Biochemist: The target is a YchJ-like middle NTF2-like domain-containing protein from Rheinheimera.

Target sequence: MNCYCGKPGRYQDCCQPCHTGQSPAQTAEQLMRSRFSAYVLQLVPYIADTYYPAIQSADALAEISAFAGNARFLALLVLAAGDTPTVNPAQFPLLRPDSLAVNSAVFSYVHFKVWFLSADKLHLLEEHSRFVRIDGHWHYVDGVLLPHPVLKIGRNDLCPCGSGKKFKACPPHWLNHQPAPARPPR

Starting minibinder: MRRMSRRERRRIRRLQRKIRRVARRIFPDSPDVDRIVDEVFAEVDELVLRDERGFDRVRYIYDFLNILRRFYPHRHPYRIMLLRLAIDDE

The two are predicted to dock like this:
Amino acid sequence: MNCYCGKPGRYQDCCQPCHTGQSPAQTAEQLMRSRFSAYVLQLVPYIADTYYPAIQSADALAEISAFAGNARFLALLVLAAGDTPTVNPAQFPLLRPDSLAVNSAVFSYVHFKVWFLSADKLHLLEEHSRFVRIDGHWHYVDGVLLPHPVLKIGRNDLCPCGSGKKFKACPPHWLNHQPAPARPPR
Amino acid sequence: MRRMSRRERRRIRRLQRKIRRVARRIFPDSPDVDRIVDEVFAEVDELVLRDERGFDRVRYIYDFLNILRRFYPHRHPYRIMLLRLAIDDE
């Protein structure tokens, strides 16, 4: 059995301690995985509180809720995670290092792919994401989205989760089944 | 830097009109939405001119959304979905 984020083990031993506050995420990758699980479970306060700065706007909260509720998440694949940017840092939209309190801030980066269904179409969300640790807690800052067309997927198409089964016959795709495990580059 | 063809200009202007209409709906409380959208269009149009592959609708939309986040930092995955849905109206 896997956690919703795709890691081996039970949700209660993986992402749930982050969600309950029992054990905050210790790395940007762990935060990213916990945020993915929070989208699956529609834990809107957790998602909002883990933005930097935290999201408090009613409109933005409603947008997070609508996205989480209208998406059927299939899989998460982490391609890279670490202290080195996965894209040219100038491409990040929000914050130049000198406009954050960067001298005290620690940054970390995650490159990931998420497959999800919305309105019977397959979406591939690929992002080079930036995270910051402030006062011992990781937060999502921003990211660069890579372009992918939205695809129509049929019942008899191979499941995008990599199981080798037809989409309709692959229960793990709704349990966030991952393709062969990714390893971070050294 | 390459020159933009007449066909590319027409396709881009048509896409920009759709994007503006959707952006006004997504950011109704933003009095500067038209100015911001025009500023982002100018930056994305420069990216099209630098790209030897030419104009591509999907790349244009993603470049627009990536740059737009500079102005609306906390309105990201849902507004991307809405924009794509309105533009990929098939």
């Amino acid at each position: 059995m896997n956690c919703y984020c795709g890691k081996p083990g039970r949700y209660q031993d993986c992402c749930q301690p982050c969600h309950t506050g029992q054990s905050p995420a210790q790395t940007a990758e762990q935060l990213m995985r916990s945020r993915f699980s929070a989208y699956v479970l529609q834990l809107v306060p957790y998602i909002a509180d883990t933005y930097y700065p935290a999201i408090q706007s009613a409109d933005a909260l409603a947008e997070i809720s609508a996205f989480a509720g209208n998406a059927r998440f299939l899989a998460l694949l982490v391609l890279a995670a670490g202290d080195t940017p996965t894209v040219n840092p100038a491409q990040f939209p929000l914050l130049r290092p000198d406009s954050l309190a960067v001298n005290s801030a620690v940054f970390s980066y995650v490159h990931f792919k998420v497959w999800f269904l919305s309105a019977d179409k397959l979406h591939l969300l690929e992002e080079h994401s930036r995270f910051v640790r402030i006062d011992g807690h990781w937060h999502y800052v921003d990211g660069v989205l890579l372009p992918h067309p939205v695809l129509k997927i049929g019942r008899n198409d191979l499941c995008p989760c990599g199981s080798g089964k037809k989409f309709k016959a692959c229960p793990p795709h709704w349990l966030n089944h991952q393709p062969a495990p990714a390893r971070p580059p050294r | 830097m390459r020159r933009m063809s007449r066909r590319e200009r027409r396709r881009i202007r048509r896409l920009q009109r759709k994007i503006r209409r959707v952006a006004r709906r997504i950011f109704p409380d933003s009095p500067d939405v038209d100015r911001i959208v025009d500023e982002v269009f100018a930056e994305v149009d420069e990216l099209v001119l630098r790209d030897e592959r030419g104009f591509d609708r999907v790349r244009y939309i993603y470049d627009f959304l990536n740059i737009l986040r500079r102005f609306y930092p906390h309105r990201h995955p849902y507004r991307i979905m809405l924009l794509r849905l309105a533009i990929d109206d098939e």

All structures and binding outcomes here are predicted, not measured.

What happens with Val58Met, His74Met, Arg84Asn and Asp88Tyr in the binder?

Structural biologist: Predicted binding is far weaker. In helix 3, Met58 loses valine's contact with target Pro149, while loop residue 74 trades target Pro53 for Tyr51, Ile55, Gln56 and Ala60. In helix 4, Asn84 grazes target Val150 and Tyr88 rests against it. No single replacement can be blamed.

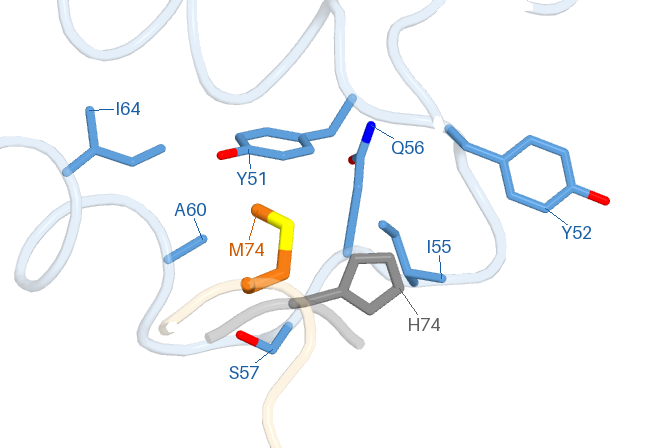
His74Met, with the old side chain gray, the new one orange and target residues, including Tyr51, Ile55 and Ala60, blue. Each close-up shows one of several predicted models, with close polar atoms joined by dashes; the text follows the consensus of the predictions, so the two can differ.

Biochemist: What about Met81Arg alone, in helix 4?

Structural biologist: It brings a large predicted loss. Methionine lies against target Phe67, whereas arginine forms a salt bridge with target Glu63. The binder shifts and its Arg69 loses a salt bridge to target Glu127, so the new charge pair probably cannot repay the disruption.

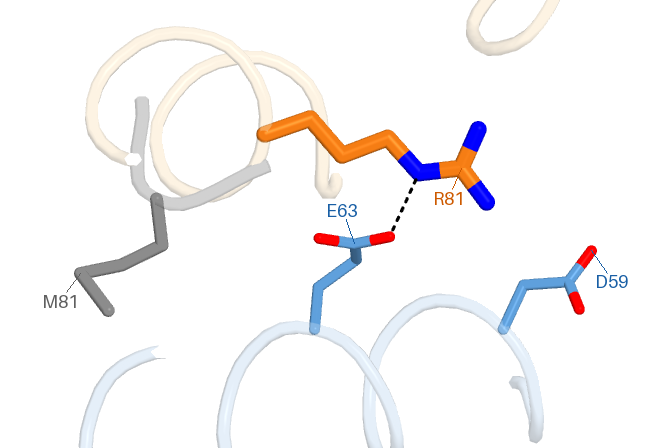
Met81Arg near target Asp59 and Glu63, with the old binder laid onto the new pose.

Biochemist: And Asn66Ile, in helix 3?

Structural biologist: This variant is predicted to bind far worse. Asn66 sits against target Val144 and Leu145 and hydrogen-bonds to the Leu145 backbone. Isoleucine's side chain cannot make that bond, a plausible cause, though the variant has no reliable placement to inspect.

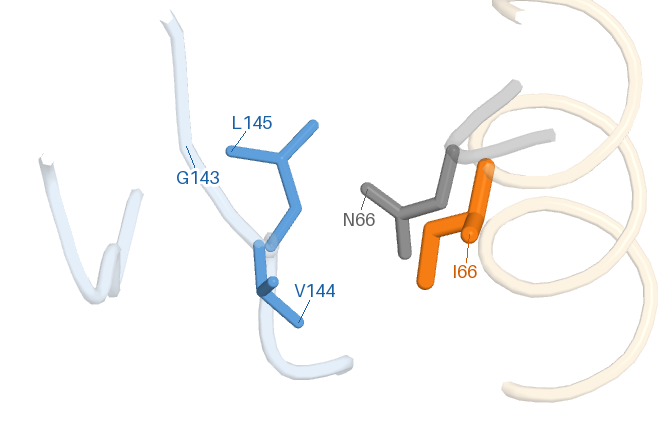
Asn66Ile with target Gly143, Val144 and Leu145.

Biochemist: How does Asn66His compare?

Structural biologist: It too is expected to reduce affinity sharply, and its placement is again uncertain. Histidine can form hydrogen bonds, so polarity alone seems insufficient: meeting the target backbone may require asparagine's size and geometry.

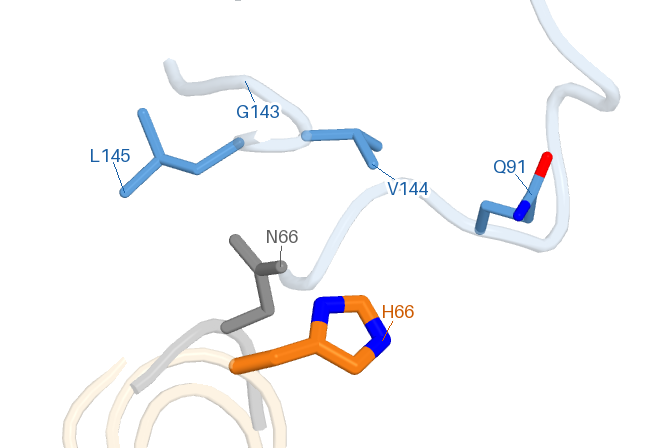
Asn66His with target Gln91, Val144 and Leu145.

Biochemist: What does His76Asn do, in the loop before helix 4?

Structural biologist: It is predicted to bind better and becomes the current lead. His76 has no consistent partner, while Asn76 brushes target Ala60 and Glu63. Binder Tyr78 leaves target Phe67 to hydrogen-bond with Glu63, and the backbone of binder Asp88 bonds to target Lys121. The benefit may therefore be indirect, with the smaller side chain letting helix 4 settle differently.

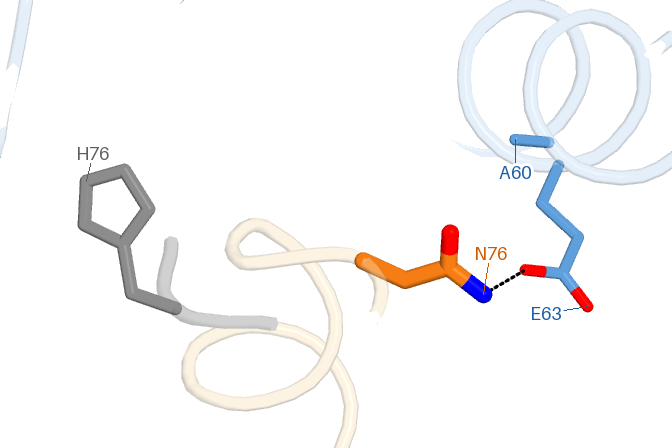
His76Asn near target Ala60 and Glu63, with the old binder laid onto the new pose.

Biochemist: With Asn76 kept, what about Tyr62Ala, Arg69Leu, Tyr78Thr and Leu85Met?

Structural biologist: Together they are predicted to destabilize the complex. In helix 3, Tyr62 spans target residues Leu145 to His148, but alanine reaches only Pro147. Leu69 forfeits arginine's salt bridge to target Glu127 and hydrogen bonds to Tyr140 and the Gly143 backbone. In helix 4, Thr78 loses the bond to target Glu63, while Met85 keeps leucine's partners. Any of these losses could contribute.

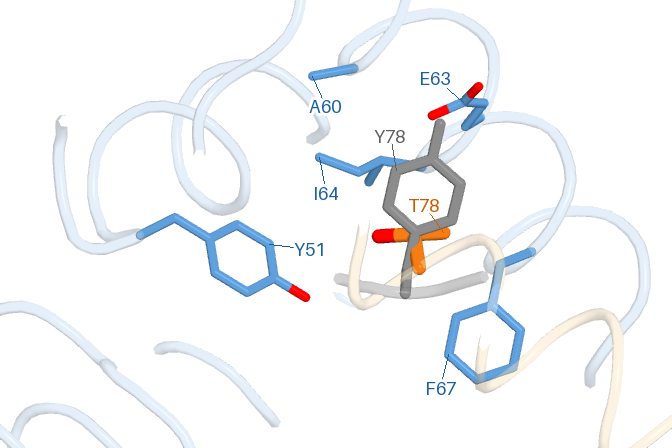
Tyr78Thr with target Glu63, Ile64 and Phe67.

Biochemist: How does Met81Arg fare on the current lead?

Structural biologist: Predicted binding is again far weaker. Position 81 exchanges hydrophobic contact with target Phe67 and Leu125 for a salt bridge to Glu63. The binder shifts, taking its Val58 away from target Pro147, His148 and Pro149, which suggests that this pairing comes at helix 3's expense.

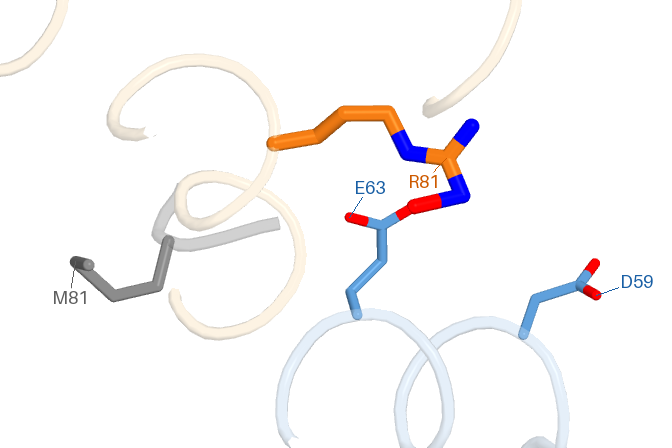
Met81Arg beside target Asp59 and Glu63, with the old binder superimposed on the new pose.

Biochemist: And Tyr78Pro, Arg79Pro, Asp88Leu and Glu90Arg?

Structural biologist: That is a predicted loss. The prolines remove a hydrogen bond and a salt bridge to target Glu63 and, lacking backbone amide hydrogens, may distort helix 4. Leu88 stays against target Val150 but loses the backbone bond to Lys121. Terminal residue 90 has no regular partner either way.

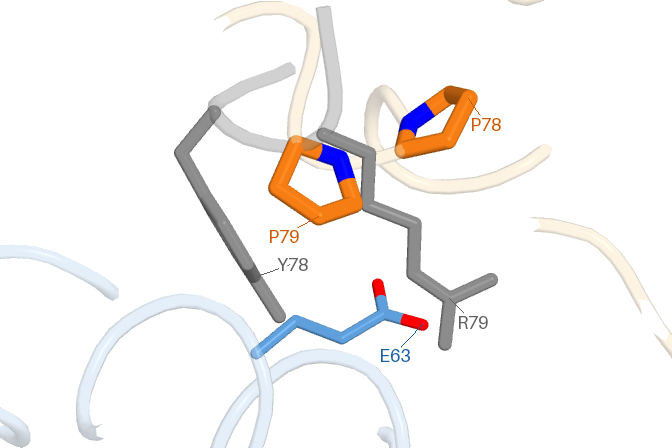
Tyr78Pro and Arg79Pro near target Glu63, with the old binder laid onto the new pose.

Biochemist: What comes of Arg59Ala, Pro77Leu, Ile80Ala and Leu82Ala?

Structural biologist: They are expected to reduce affinity. In helix 4, residue 77 moves from target Tyr51 and Ile55 to Tyr140, Ala80 loses a faint contact with target Leu145, and Ala82 no longer reaches target Phe67. Residue 59, in helix 3, still grazes target Pro147. Reduced hydrophobic contact may matter, as may binder Tyr78 losing its bond to target Glu63.

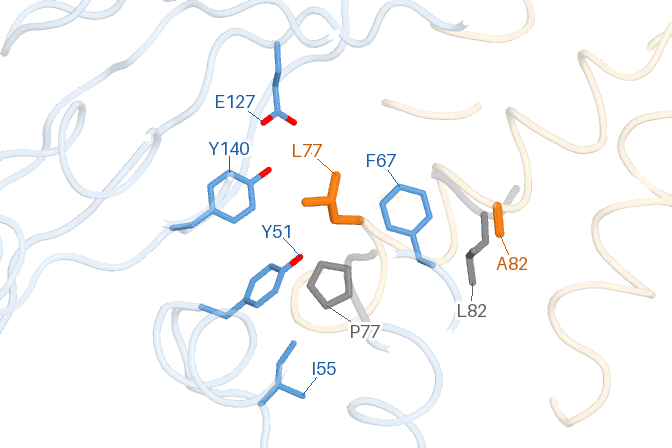
Pro77Leu and Leu82Ala with target Tyr51, Ile55, Phe67 and Tyr140.

Biochemist: What about Asp89Glu, in helix 4?

Structural biologist: Predicted binding is essentially unchanged, and the current lead keeps aspartate. The longer glutamate loses the salt bridge to target Lys121 and only skims it, Ser118 and Ala119. That bridge apparently contributes little.

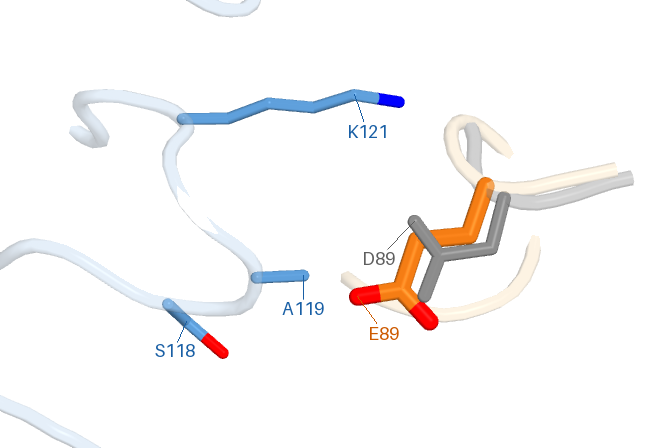
Asp89Glu with target Ser118, Ala119 and Lys121.

Biochemist: And Val58Leu?

Structural biologist: It is predicted to bind worse. Both side chains touch target Pro147, His148 and Pro149, so the local contacts don't explain it. Farther away, binder Pro77, Tyr78 and Leu82 lose interactions with target Ile55, Glu63 and Phe67, respectively; perhaps the extra bulk changes how the binder sits.

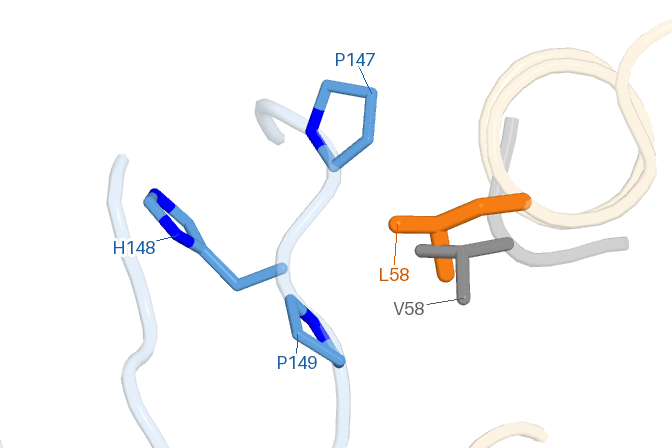
Val58Leu with target Pro147, His148 and Pro149.

Biochemist: Suppose Val58Leu comes with Glu52Pro, Arg57Asn and Arg79Gly?

Structural biologist: Predicted binding is weaker than the current lead's. Loop residue 52 and helix 3 residue 57 have no lasting target contact before or after, and Leu58 keeps valine's partners. Gly79 gives up the salt bridge to target Glu63, although binder Arg75 forms one instead. Since Val58Leu alone is unfavorable, the others need not be responsible.

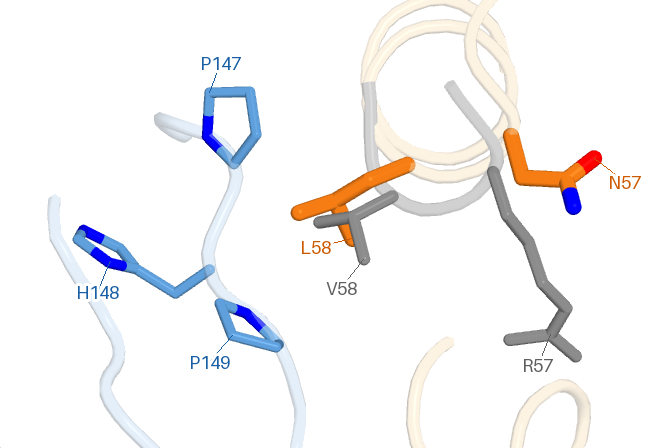
Val58Leu and Arg57Asn with target Pro147, His148 and Pro149.

Biochemist: How about His74Pro, Asn76Met, Leu85Tyr and Asp88Trp?

Structural biologist: The predicted loss is large. In the loop, Pro74 meets target Asp142 and Met76 leans on target Glu63. Leu85 touches target Phe67, Phe116 and His123, but tyrosine retains only His123. Trp88 reaches target Pro149 and Val150 while losing the backbone bond to Lys121. The bulkier rings may fit poorly, though their effect cannot be separated from losing Asn76.

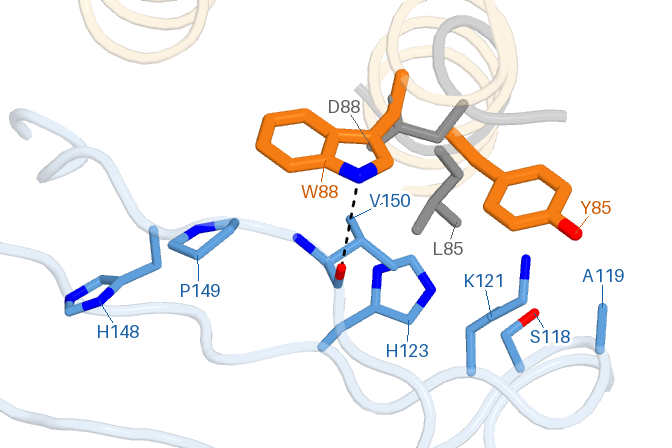
Leu85Tyr and Asp88Trp with target Lys121, His123, Pro149 and Val150.

Biochemist: What happens with Pro77Ile, Arg79Gly, Met81Arg and Arg84Phe?

Structural biologist: They are expected to enhance affinity, and all four helix 4 replacements enter the current lead. The binder shifts, and Arg81 now hydrogen-bonds to target His123 and the Leu124 backbone while lying against Leu125. Residue 77 moves from target Tyr51 and Ile55 to the hydrophobic Leu145. Gly79 surrenders the salt bridge with target Glu63 to binder Arg75, and Phe84 loses arginine's bond to the target His148 backbone. The accompanying replacements may steer Arg81 toward more suitable partners than Glu63, but none can be credited alone.

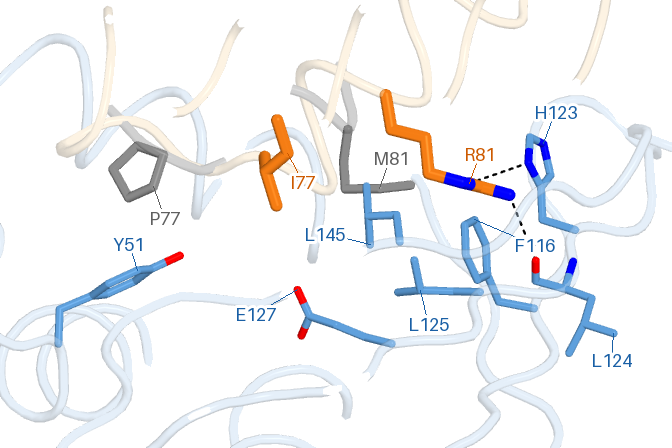
Met81Arg and Pro77Ile with target His123, Leu124, Leu125 and Leu145.

Biochemist: From there, what about Val58Trp, Arg69Asp, Tyr78Val and Leu82Glu?

Structural biologist: They are predicted to destabilize the complex severely. No dependable placement emerges, so only the old contacts offer clues. Asp69 would put a negative charge near target Glu127. Val78 cannot make the hydrogen bonds that tyrosine now forms with target Glu127 and Tyr140. Glu82 would bring charge against target Phe67 and Phe116, and Trp58 may crowd target Pro147.

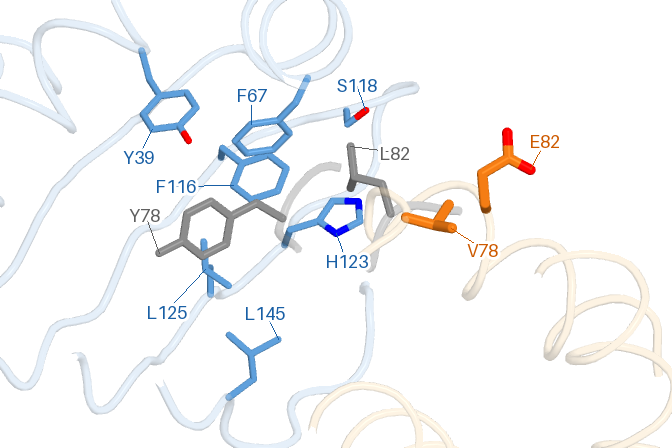
Tyr78Val and Leu82Glu near target Tyr39, Phe67 and Phe116, with the variant laid onto the earlier design's pose.

Biochemist: And Val58Met, Tyr62Ile, Pro73Tyr and Arg75Tyr?

Structural biologist: This variant is predicted to bind far worse, and it docks differently. Met58 loses target Pro149, and Ile62 loses tyrosine's hydrogen bond to the target His148 backbone. In the loop, Tyr73 adds a bond to the target Tyr52 backbone, but Tyr75 abandons the salt bridge to target Glu63. The losses presumably outweigh the addition.

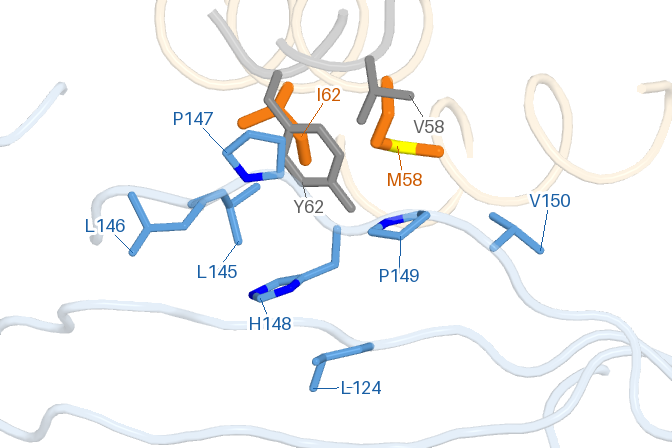
Tyr62Ile and Val58Met with target Leu145, Pro147, His148 and Pro149.

Biochemist: Which design is best overall?

Structural biologist: The one carrying His76Asn, Pro77Ile, Arg79Gly, Met81Arg and Arg84Phe. It is predicted to bind far better than the start, with a confidently modelled interface.

Its sequence: MRRMSRRERRRIRRLQRKIRRVARRIFPDSPDVDRIVDEVFAEVDELVLRDERGFDRVRYIYDFLNILRRFYPHRNIYGIRLLFLAIDDE

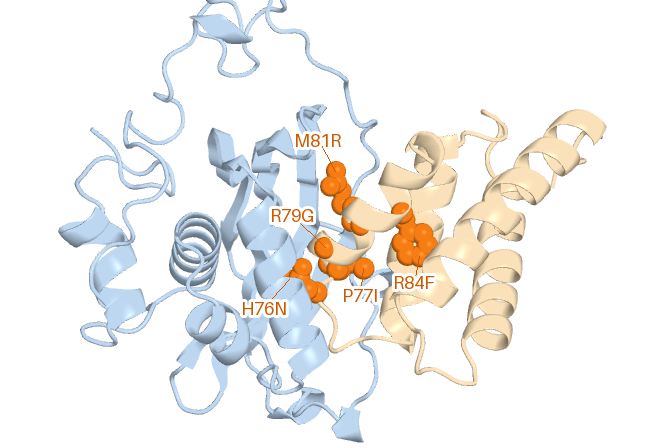
The final complex, with the target pale blue, the binder pale orange and side chains that differ from the start as orange spheres.

Biochemist: So what does this target want from a binder?

Structural biologist: The predictions favor helix 3 lying along target residues 142 to 149, with compact Val58 for close fit, Tyr62 and Asn66 bonding to the target backbone, and Arg69 pairing with target Glu127. Single replacements support Val58 and Asn66; the other two rest on contacts and combined changes.

In the loop, they favor small, polar Asn76, which ends up hydrogen-bonding to target Tyr39 and Tyr51, and positive Arg75 facing target Glu63. In helix 4, aromatic Tyr78 and hydrophobic Leu82 cover target Phe67, while Ile77 meets target Leu145. Arg81 is favored only alongside the replacements at 77, 79 and 84, where it reaches target His123 and Leu124.

They disfavor enlarging binder position 58, replacing Asn66 or introducing Arg81 alone, and, less certainly, acidic side chains at 69 or 82 and removing the rings at 62 or 78.